Q: How does a binder grip a site where exposed hydrophobic side chains lie among acidic ones? It has to cover the former without leaving the charges buried and unpaired. The target here is a DUF503 domain-containing protein from Filifactor, and the design is a helical minibinder of 91 residues.

Target sequence: MKIGILEITLLLYEVNSLKEKRIILKSLIQKLKNRYNISISEISYNDVWKNAKIGIAAVSNSKSHLDSTLDHILDFIDTDGRMEMIDVKREVIL

Starting binder: DREREEREALREILRVVAKLYRLFKRLESRGEEPSPEEAEEARRAAEELYRRHKNSPFGRYVEALMRAVDDKGGFDPEALARIIEEVAAFI

Modelled complex:
């Protein structure tokens, strides 16, 4: 069993309220859950509403499939015009 | 108008700096140096941003970026993190 982990710190553009932050994050999380077989949630609350941290976990018996899934997730987030990935921590546990 | 142009410039600066920051942090975590191609691409991106914004209110950020990537001794991810923090305060 192989486990893929992503820890992603996001900066959200043009967010002026906690409500706007929550809407954007829920939208992103739902899109990712619909496209990929993963566990995902916001894993850090901080006082700056423009920042968010998302944790992602995936399992597979194929390392190449796992790496591909993580790559596609990062590409999906990178093409979203509402946010910027400012830090990405990636780990694959074999 | 002018405010919109300034926000667009800051987003452009942030996007370039954040991409370079992620690259430098990945290389640092692996104990690697950037390839000649990666180093040239980083310097070219920094130079283009510097040329476009050096005479703007954001000149200090693009000047700091040039210093962080224009070095025979390597790239400085800590300097990039500082730029990100300061630019993000305006967005």
């Amino acid at each position: 069993m192989k486990i893929g982990i992503l820890e992603i710190t996001l900066l959200l553009y043009e967010v002026n309220s906690l409500k706007e932050k929550r809407i954007i994050l829920k939208s992103l999380i739902q899109k990712l859950k619909n496209r990929y077989n993963i566990s995902i949630s916001e894993i850090s609350y901080n006082d700056v509403w423009k920042n968010a941290k998302i944790g992602i976990a995936a399992v597979s018996n194929s390392k190449s499939h796992l790496d591909s899934t993580l790559d596609h997730i990062l590409d999906f987030i990178d093409t979203d015009g509402r946010m910027e990935m400012i830090d990405v921590k990636r780990e694959v546990i074999l | 108008d002018r405010e919109r142009e300034e926000r667009e410039a800051l987003r452009e600066i942030l996007r370039v700096v954040a991409k370079l920051y992620r690259l430098f942090k990945r290389l640092e975590s692996r104990g690697e140096e950037p390839s000649p191609e990666e180093a040239e691409e980083a310097r070219r991106a920094a130079e283009e941003l510097y040329r476009r914004h050096k005479n703007s209110p954001f000149g200090r950020y693009v000047e700091a970026l040039m210093r962080a990537v224009d070095d025979k001794g390597g790239f400085d991810p800590e300097a990039l993190a500082r730029i990100i923090e300061e630019v993000a305060a305006f967005i």

A: At the outset, binder helix 1 sets Arg11, Arg15 and Arg22 against target acids, while binder Leu14, Ile84, Ala88 and Ile91 cover target Leu11, Tyr13 and Ile86. Every structure and change in binding described here is computed, not measured. Each mutant is compared with the template, the best design up to that point.

Q: What does p.Glu8Leu + p.Ala39Leu do to the binder?

A: Glu8 in helix 1 and Ala39 in helix 2 make no lasting contact with the target. The pair is predicted to improve binding, and this mutant becomes the template. Neither leucine engages the target, so contacts do not explain the gain.

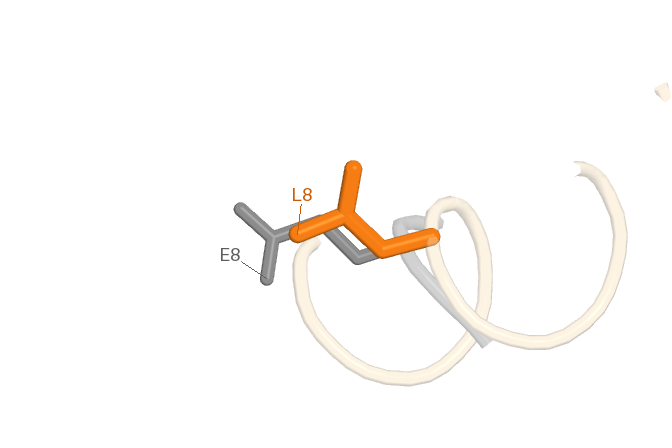
The p.Glu8Leu swap, with the old side chain gray and the new one orange; target residues, blue in close-ups, are too distant to appear. Dashes in these pictures mark polar contacts in a single prediction; some don't hold up in repeat predictions, and the text doesn't count them.

Q: How about p.Arg11Val + p.Tyr21His + p.Arg22Ile, all in helix 1?

A: Arg11 touches target Tyr13, pairs with Glu14 and hydrogen-bonds to the Gly81 backbone. Binder Tyr21 grazes target Ile86 and Asp87. Binder Arg22 forms salt bridges with target Asp78 and Glu84, bonds to the Met85 backbone and lies against Met85 and Val88. The mutant is predicted to bind far more weakly. No reliable docking emerges, plausibly because valine and isoleucine cannot replace the arginines' polar bonds.

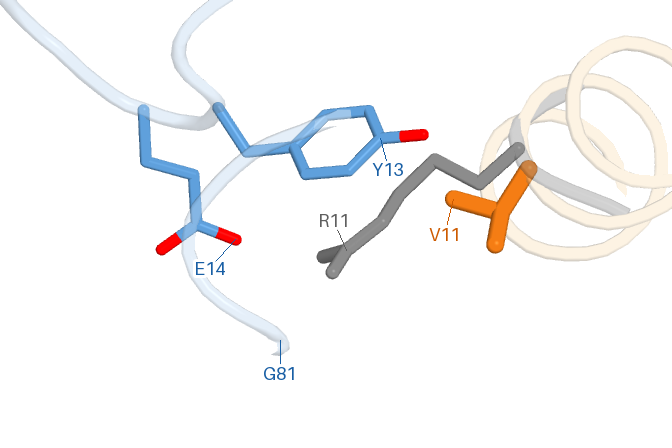
Binder p.Arg11Val beside target Tyr13, Glu14 and Gly81.

Q: And p.Arg22Tyr + p.Ala89Arg?

A: Arg22 holds the acidic pair, target Asp78 and Glu84, whereas binder Ala89 in helix 4 has no steady partner. Affinity is expected to fall sharply. The binder's placement becomes uncertain, perhaps because a neutral ring cannot balance two carboxylates.

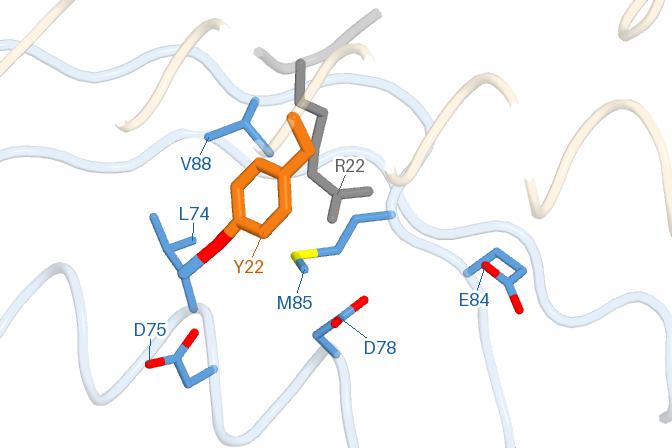
Binder p.Arg22Tyr near target Asp78, Glu84, Met85 and Val88.

Q: What happens with p.Leu14Arg + p.Arg22Tyr + p.Ile91Leu?

A: Besides Arg22 at the acidic pair, this changes Leu14, which rests on target Tyr13, Glu84 and Ile86. The binder's terminal Ile91 covers target Leu11 and Tyr13, its backbone bonding to target Lys50. The combination is predicted to be strongly deleterious. No convincing complex forms. Charge in a largely hydrophobic spot may hurt, though losing binder Arg22 could suffice.

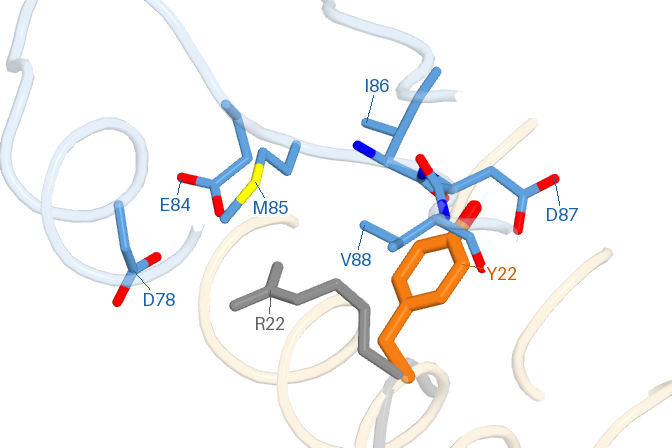
Binder p.Arg22Tyr facing target Asp78 and Glu84 through Val88.

Q: What of p.Arg11Leu + p.Phe90Thr + p.Ile91Gln?

A: Arg11 reaches target Tyr13, Glu14 and Gly81, and binder Ile91 covers target Leu11 and Tyr13; binder Phe90 in helix 4 has no regular contact. These swaps are predicted to impair binding severely. The binding mode is unresolved; a lost salt bridge and a polar amide over hydrophobic surface are both plausible causes.

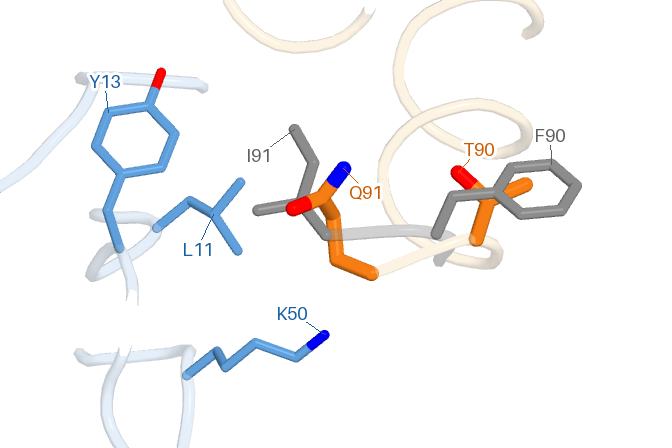
Binder p.Ile91Gln and p.Phe90Thr with target Leu11, Tyr13 and Lys50.

Q: How does p.Arg11Trp + p.Leu14Lys fare?

A: Both original residues lean on target Tyr13, and the arginine also pairs with target Glu14. Much weaker binding is predicted, with no dependable pose. Tryptophan cannot supply the salt bridge, and lysine probably pays to shed water where leucine sits comfortably.

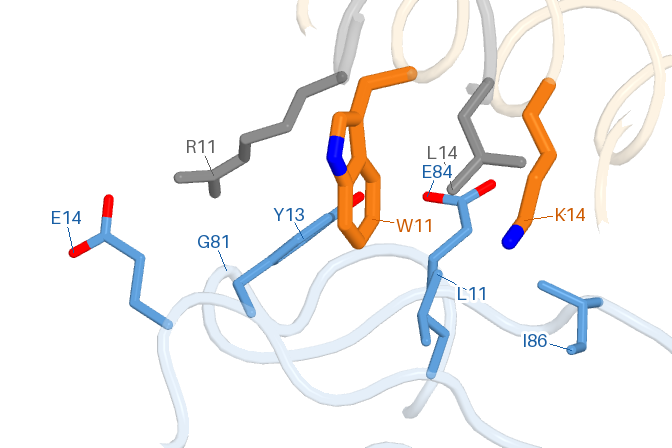
Binder p.Leu14Lys and p.Arg11Trp among target Leu11, Tyr13, Glu14, Glu84 and Ile86.

Q: What about p.Ala18Arg + p.Lys19Ser + p.Ala88Met?

A: In helix 1, Ala18 skims target Glu84, Met85 and Ile86, and binder Lys19 pairs with target Asp78. Binder Ala88 in helix 4 meets target Leu11. The swaps are expected to reduce affinity greatly. The binder finds no clear seat, suggesting crowding where the alanines sit, a cost from the lost charge, or both.

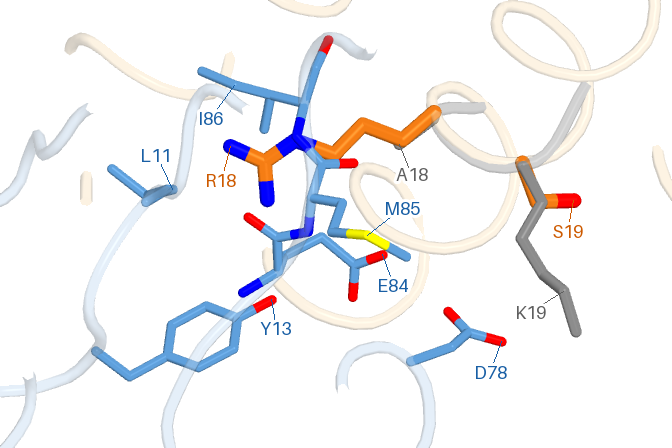
Binder p.Ala18Arg and p.Lys19Ser near target Asp78, Glu84, Met85 and Ile86.

Q: And p.Ala18Met + p.Lys19Met?

A: Again, Ala18 lies just against the target strand and Lys19 pairs with target Asp78. This too is predicted to be highly deleterious, leaving the complex ill defined. Either explanation still fits, since position 18 grows and position 19 loses its charge in both mutants.

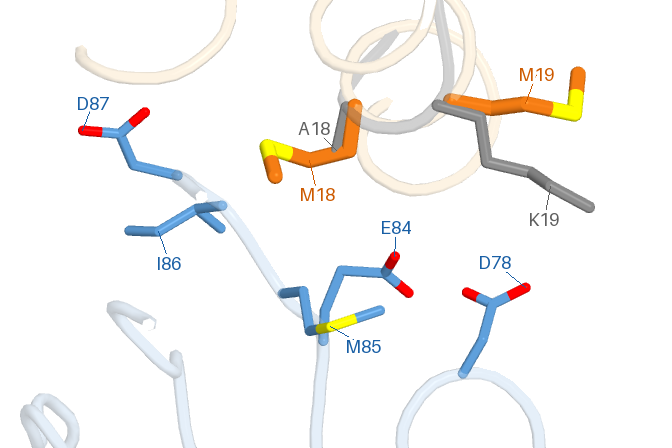
Binder p.Ala18Met and p.Lys19Met opposite target Asp78 and Glu84 through Asp87.

Q: What comes of p.Leu23Lys + p.His53Tyr + p.Ser56Thr?

A: These residues, in helix 1, helix 2 and a loop respectively, have no steady target partners. The mutant is predicted to bind more tightly and becomes the template. The new side chains also stay off the target, but binder Arg26 now rests against target Arg90, so the effect may be indirect.

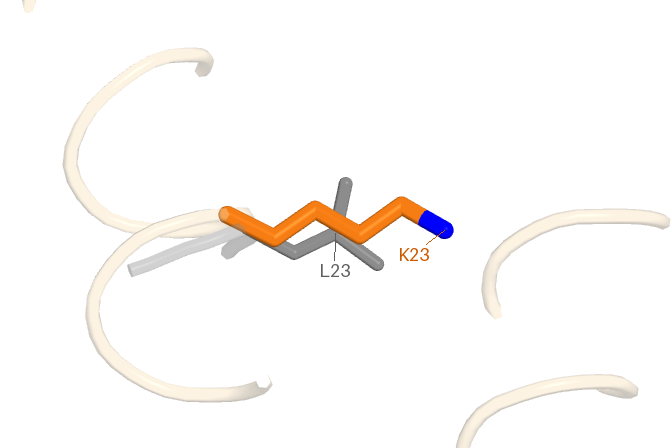
Binder p.Leu23Lys, with no target residue close enough to draw.

Q: How about p.Met66Arg + p.Ile84Val + p.Phe90Leu?

A: Ile84 in helix 4 touches target Ile86; binder Met66 in helix 3 and Phe90 lack stable contacts. The set is predicted to be beneficial and is carried forward. Valine keeps the hydrophobic contact. Binder Lys25 gains a salt bridge to target Asp87 and a hydrogen bond to the target Val88 backbone, while binder Ala88 leaves target Leu11. The helices may settle differently, but no single swap can be credited.

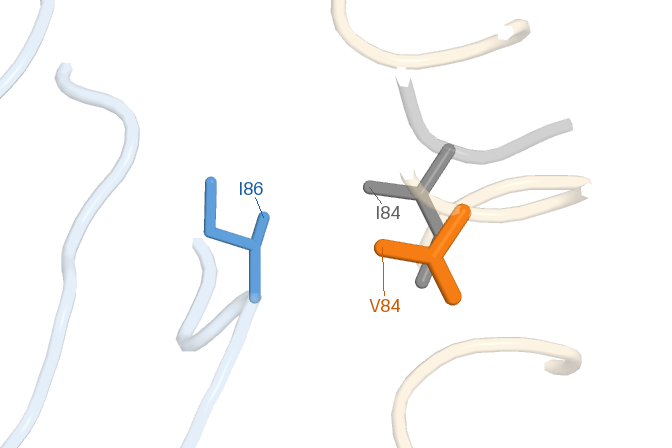
Binder p.Ile84Val against target Ile86.

Q: What does p.Arg15Lys + p.Ala18Tyr + p.Ile91Asp do?

A: Arg15 bridges target Asp78 and Glu84 and bonds to the Asp78 backbone. Binder Ala18 brushes the target strand, and binder Ile91 covers target Leu11 and Tyr13. A large loss of affinity is expected. No trustworthy arrangement remains; lysine's more limited hydrogen bonding, tyrosine's bulk and aspartate's charge on a hydrophobic patch could each contribute.

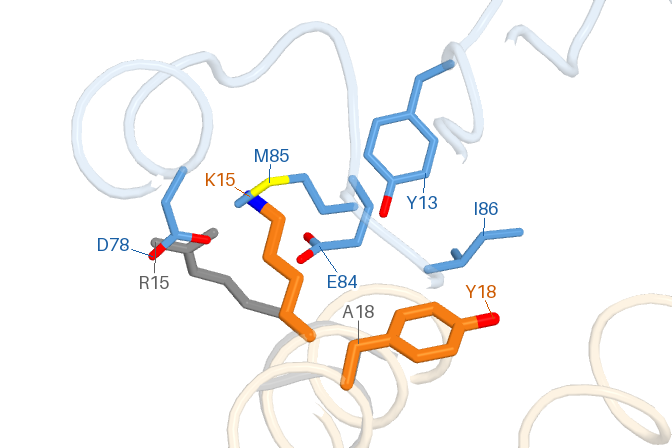
Binder p.Ala18Tyr and p.Arg15Lys with target Tyr13, Asp78, Glu84, Met85 and Ile86.

Q: And p.Arg26Glu + p.Val84Phe?

A: Arg26 in helix 1 pairs with target Asp67 and lies against target Arg90 despite their like charges. Binder Val84 meets target Ile86. The pair is predicted to impair binding heavily, and the docking is uncertain. Phenylalanine may be too large for a space that accepts valine or isoleucine, and glutamate may repel target Asp67.

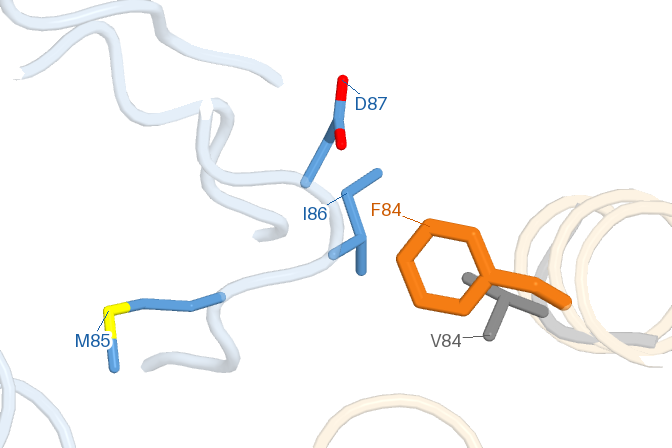
Binder p.Val84Phe beside target Met85, Ile86 and Asp87.

Q: What follows from p.Arg15Asn + p.Arg22Lys?

A: Both arginines pair with target Asp78; the first also holds target Glu84, the second target Met85 and Val88. The mutant is predicted to bind much more weakly. Binder Lys22 still bridges the acidic pair and bonds to the target Met85 backbone, but binder Asn15 keeps only a hydrogen bond to target Glu84. Binder Arg26 leaves target Arg90 and pairs with target Asp71. The losses at position 15 look the likelier cause, though neither swap is isolated.

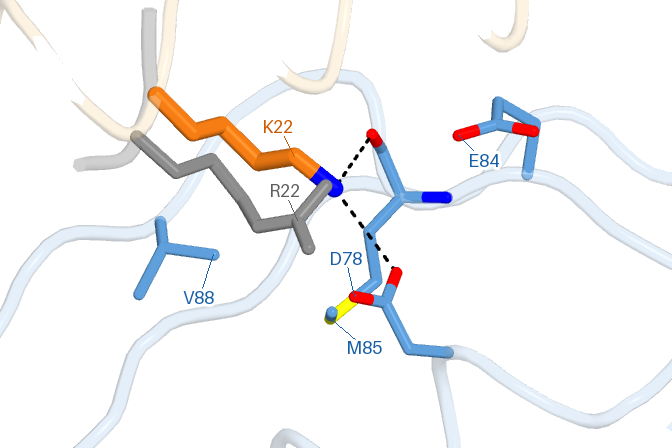
Binder p.Arg22Lys with target Asp78, Glu84, Met85 and Val88.

Q: What about p.Glu41Ala + p.Arg52Lys + p.Tyr61Gln?

A: Glu41 and Arg52 in helix 2 and Tyr61 in helix 3 make no persistent target contact. The swaps are expected to enhance affinity, and they enter the template. Their replacements remain unengaged, while binder Leu14 picks up contact with target Tyr13, possibly through a small shift in the helical bundle.

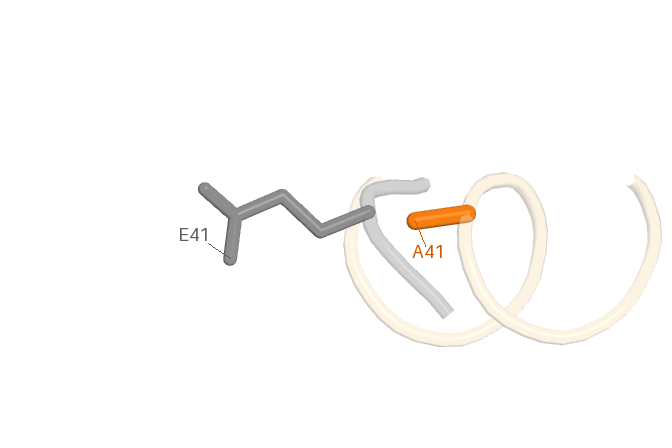
Binder p.Glu41Ala, with no target residue within drawing range.

Q: How does p.Arg26Tyr + p.Gln61Phe + p.Arg66Leu compare?

A: Arg26 sits against the similarly charged target Arg90, while binder Gln61 and Arg66 are off the interface. The mutant is predicted to be neutral, so the template stays. Tyrosine also rests on target Arg90, and binder Lys25 loses its bond to the target Val88 backbone. Relief of repulsion may offset that loss.

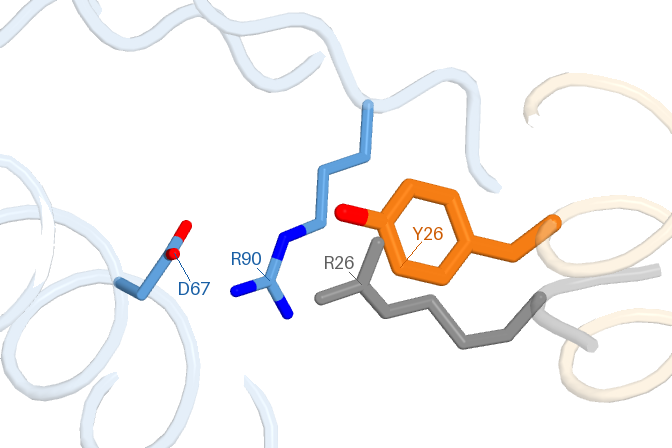
Binder p.Arg26Tyr near target Asp67 and Arg90.

Q: And p.Arg15Phe + p.Tyr21Phe + p.Arg22Lys?

A: The arginines engage the acidic pair, and in this template Tyr21 touches and hydrogen-bonds to target Asp87. Predicted binding drops steeply, with no settled pose. Phenylalanine offers neither the charge at position 15 nor the hydroxyl at 21, so lost polar bonds are a likely cause.

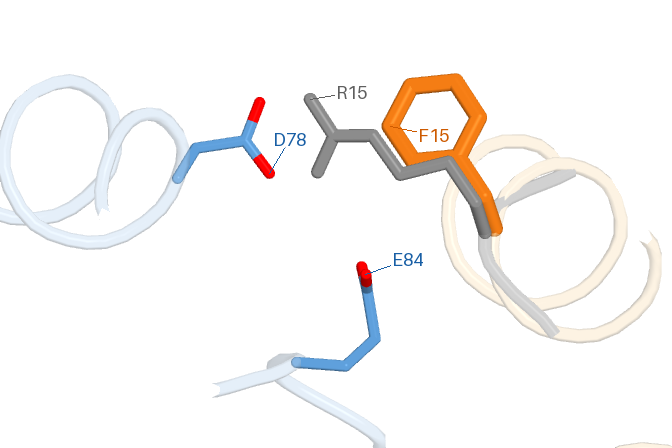
Binder p.Arg15Phe facing target Asp78 and Glu84.

Q: What happens with p.Glu12Asp + p.Glu28Ala + p.Asp71Ala?

A: Binder Glu12 and Glu28 in helix 1 and Asp71 in a loop have no consistent target partners. The swaps are predicted to improve binding and join the template. The new residues make no steady contacts either, but binder Arg11 bonds to the target Gly81 backbone and stops leaning on target Glu14. Less negative charge might suit this acidic site.

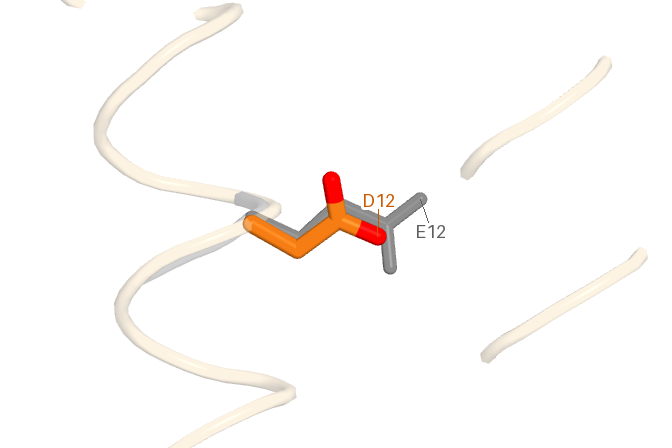
Binder p.Glu12Asp, with no target residue near enough to show.

Q: What of p.Leu14Asn + p.Arg15Val + p.Tyr21Val?

A: Leu14 rests on target Tyr13, Glu84 and Ile86, binder Arg15 holds the acidic pair, and binder Tyr21 lightly meets target Ile86 and Asp87. The mutant is expected to bind far more weakly. It has no credible docked position, probably because hydrophobic cover and salt bridges disappear together.

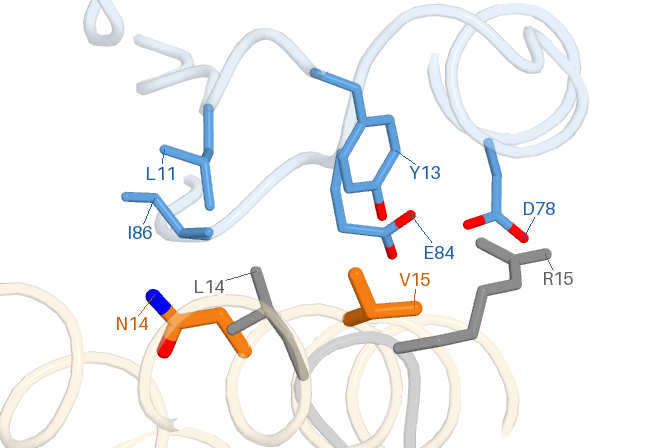
Binder p.Arg15Val and p.Leu14Asn among target Leu11, Tyr13, Asp78, Glu84 and Ile86.

Q: Which design is best overall?

A: It is the template that includes p.Glu12Asp + p.Glu28Ala + p.Asp71Ala and all the swaps retained earlier: DREREERLALRDILRVVAKLYRKFKRLASRGEEPSPEELEAARRAAEELYRKYKNTPFGRQVEALRRAVDAKGGFDPEALARIVEEVAALI

It is predicted to bind far more tightly than the start, with a confidently modelled interface. Of its swaps, only p.Ile84Val changes a residue in steady contact with the target.

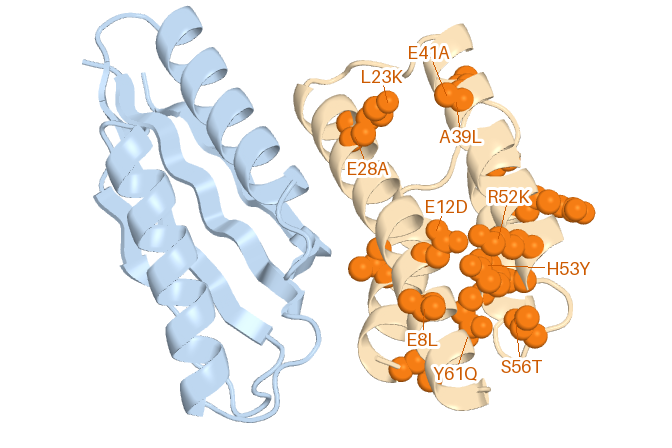
The final complex, with the target pale blue, the binder pale orange and side chains that differ from the start as orange spheres.

Q: So what does this target want from a binder?

A: The predictions favor a positive face on helix 1: Arg15, Lys19 and Arg22 around target Asp78 and Glu84, binder Lys25 at target Asp87 and the Val88 backbone, and binder Arg11 at target Tyr13 and Gly81. Alongside it, they favor moderately sized aliphatic residues, binder Leu14, Val84 and Ile91, over target Leu11, Tyr13 and Ile86. Binder position 26 appears to accept arginine or tyrosine.

They disfavor mutants that replace binder Arg11, Arg15 or Arg22, put polar groups at 14 or 91, or add bulk at 18 or 84, although grouped swaps make each of these rules an inference. The predicted gains come from preserving that interface chemistry while varying the residues around and behind it.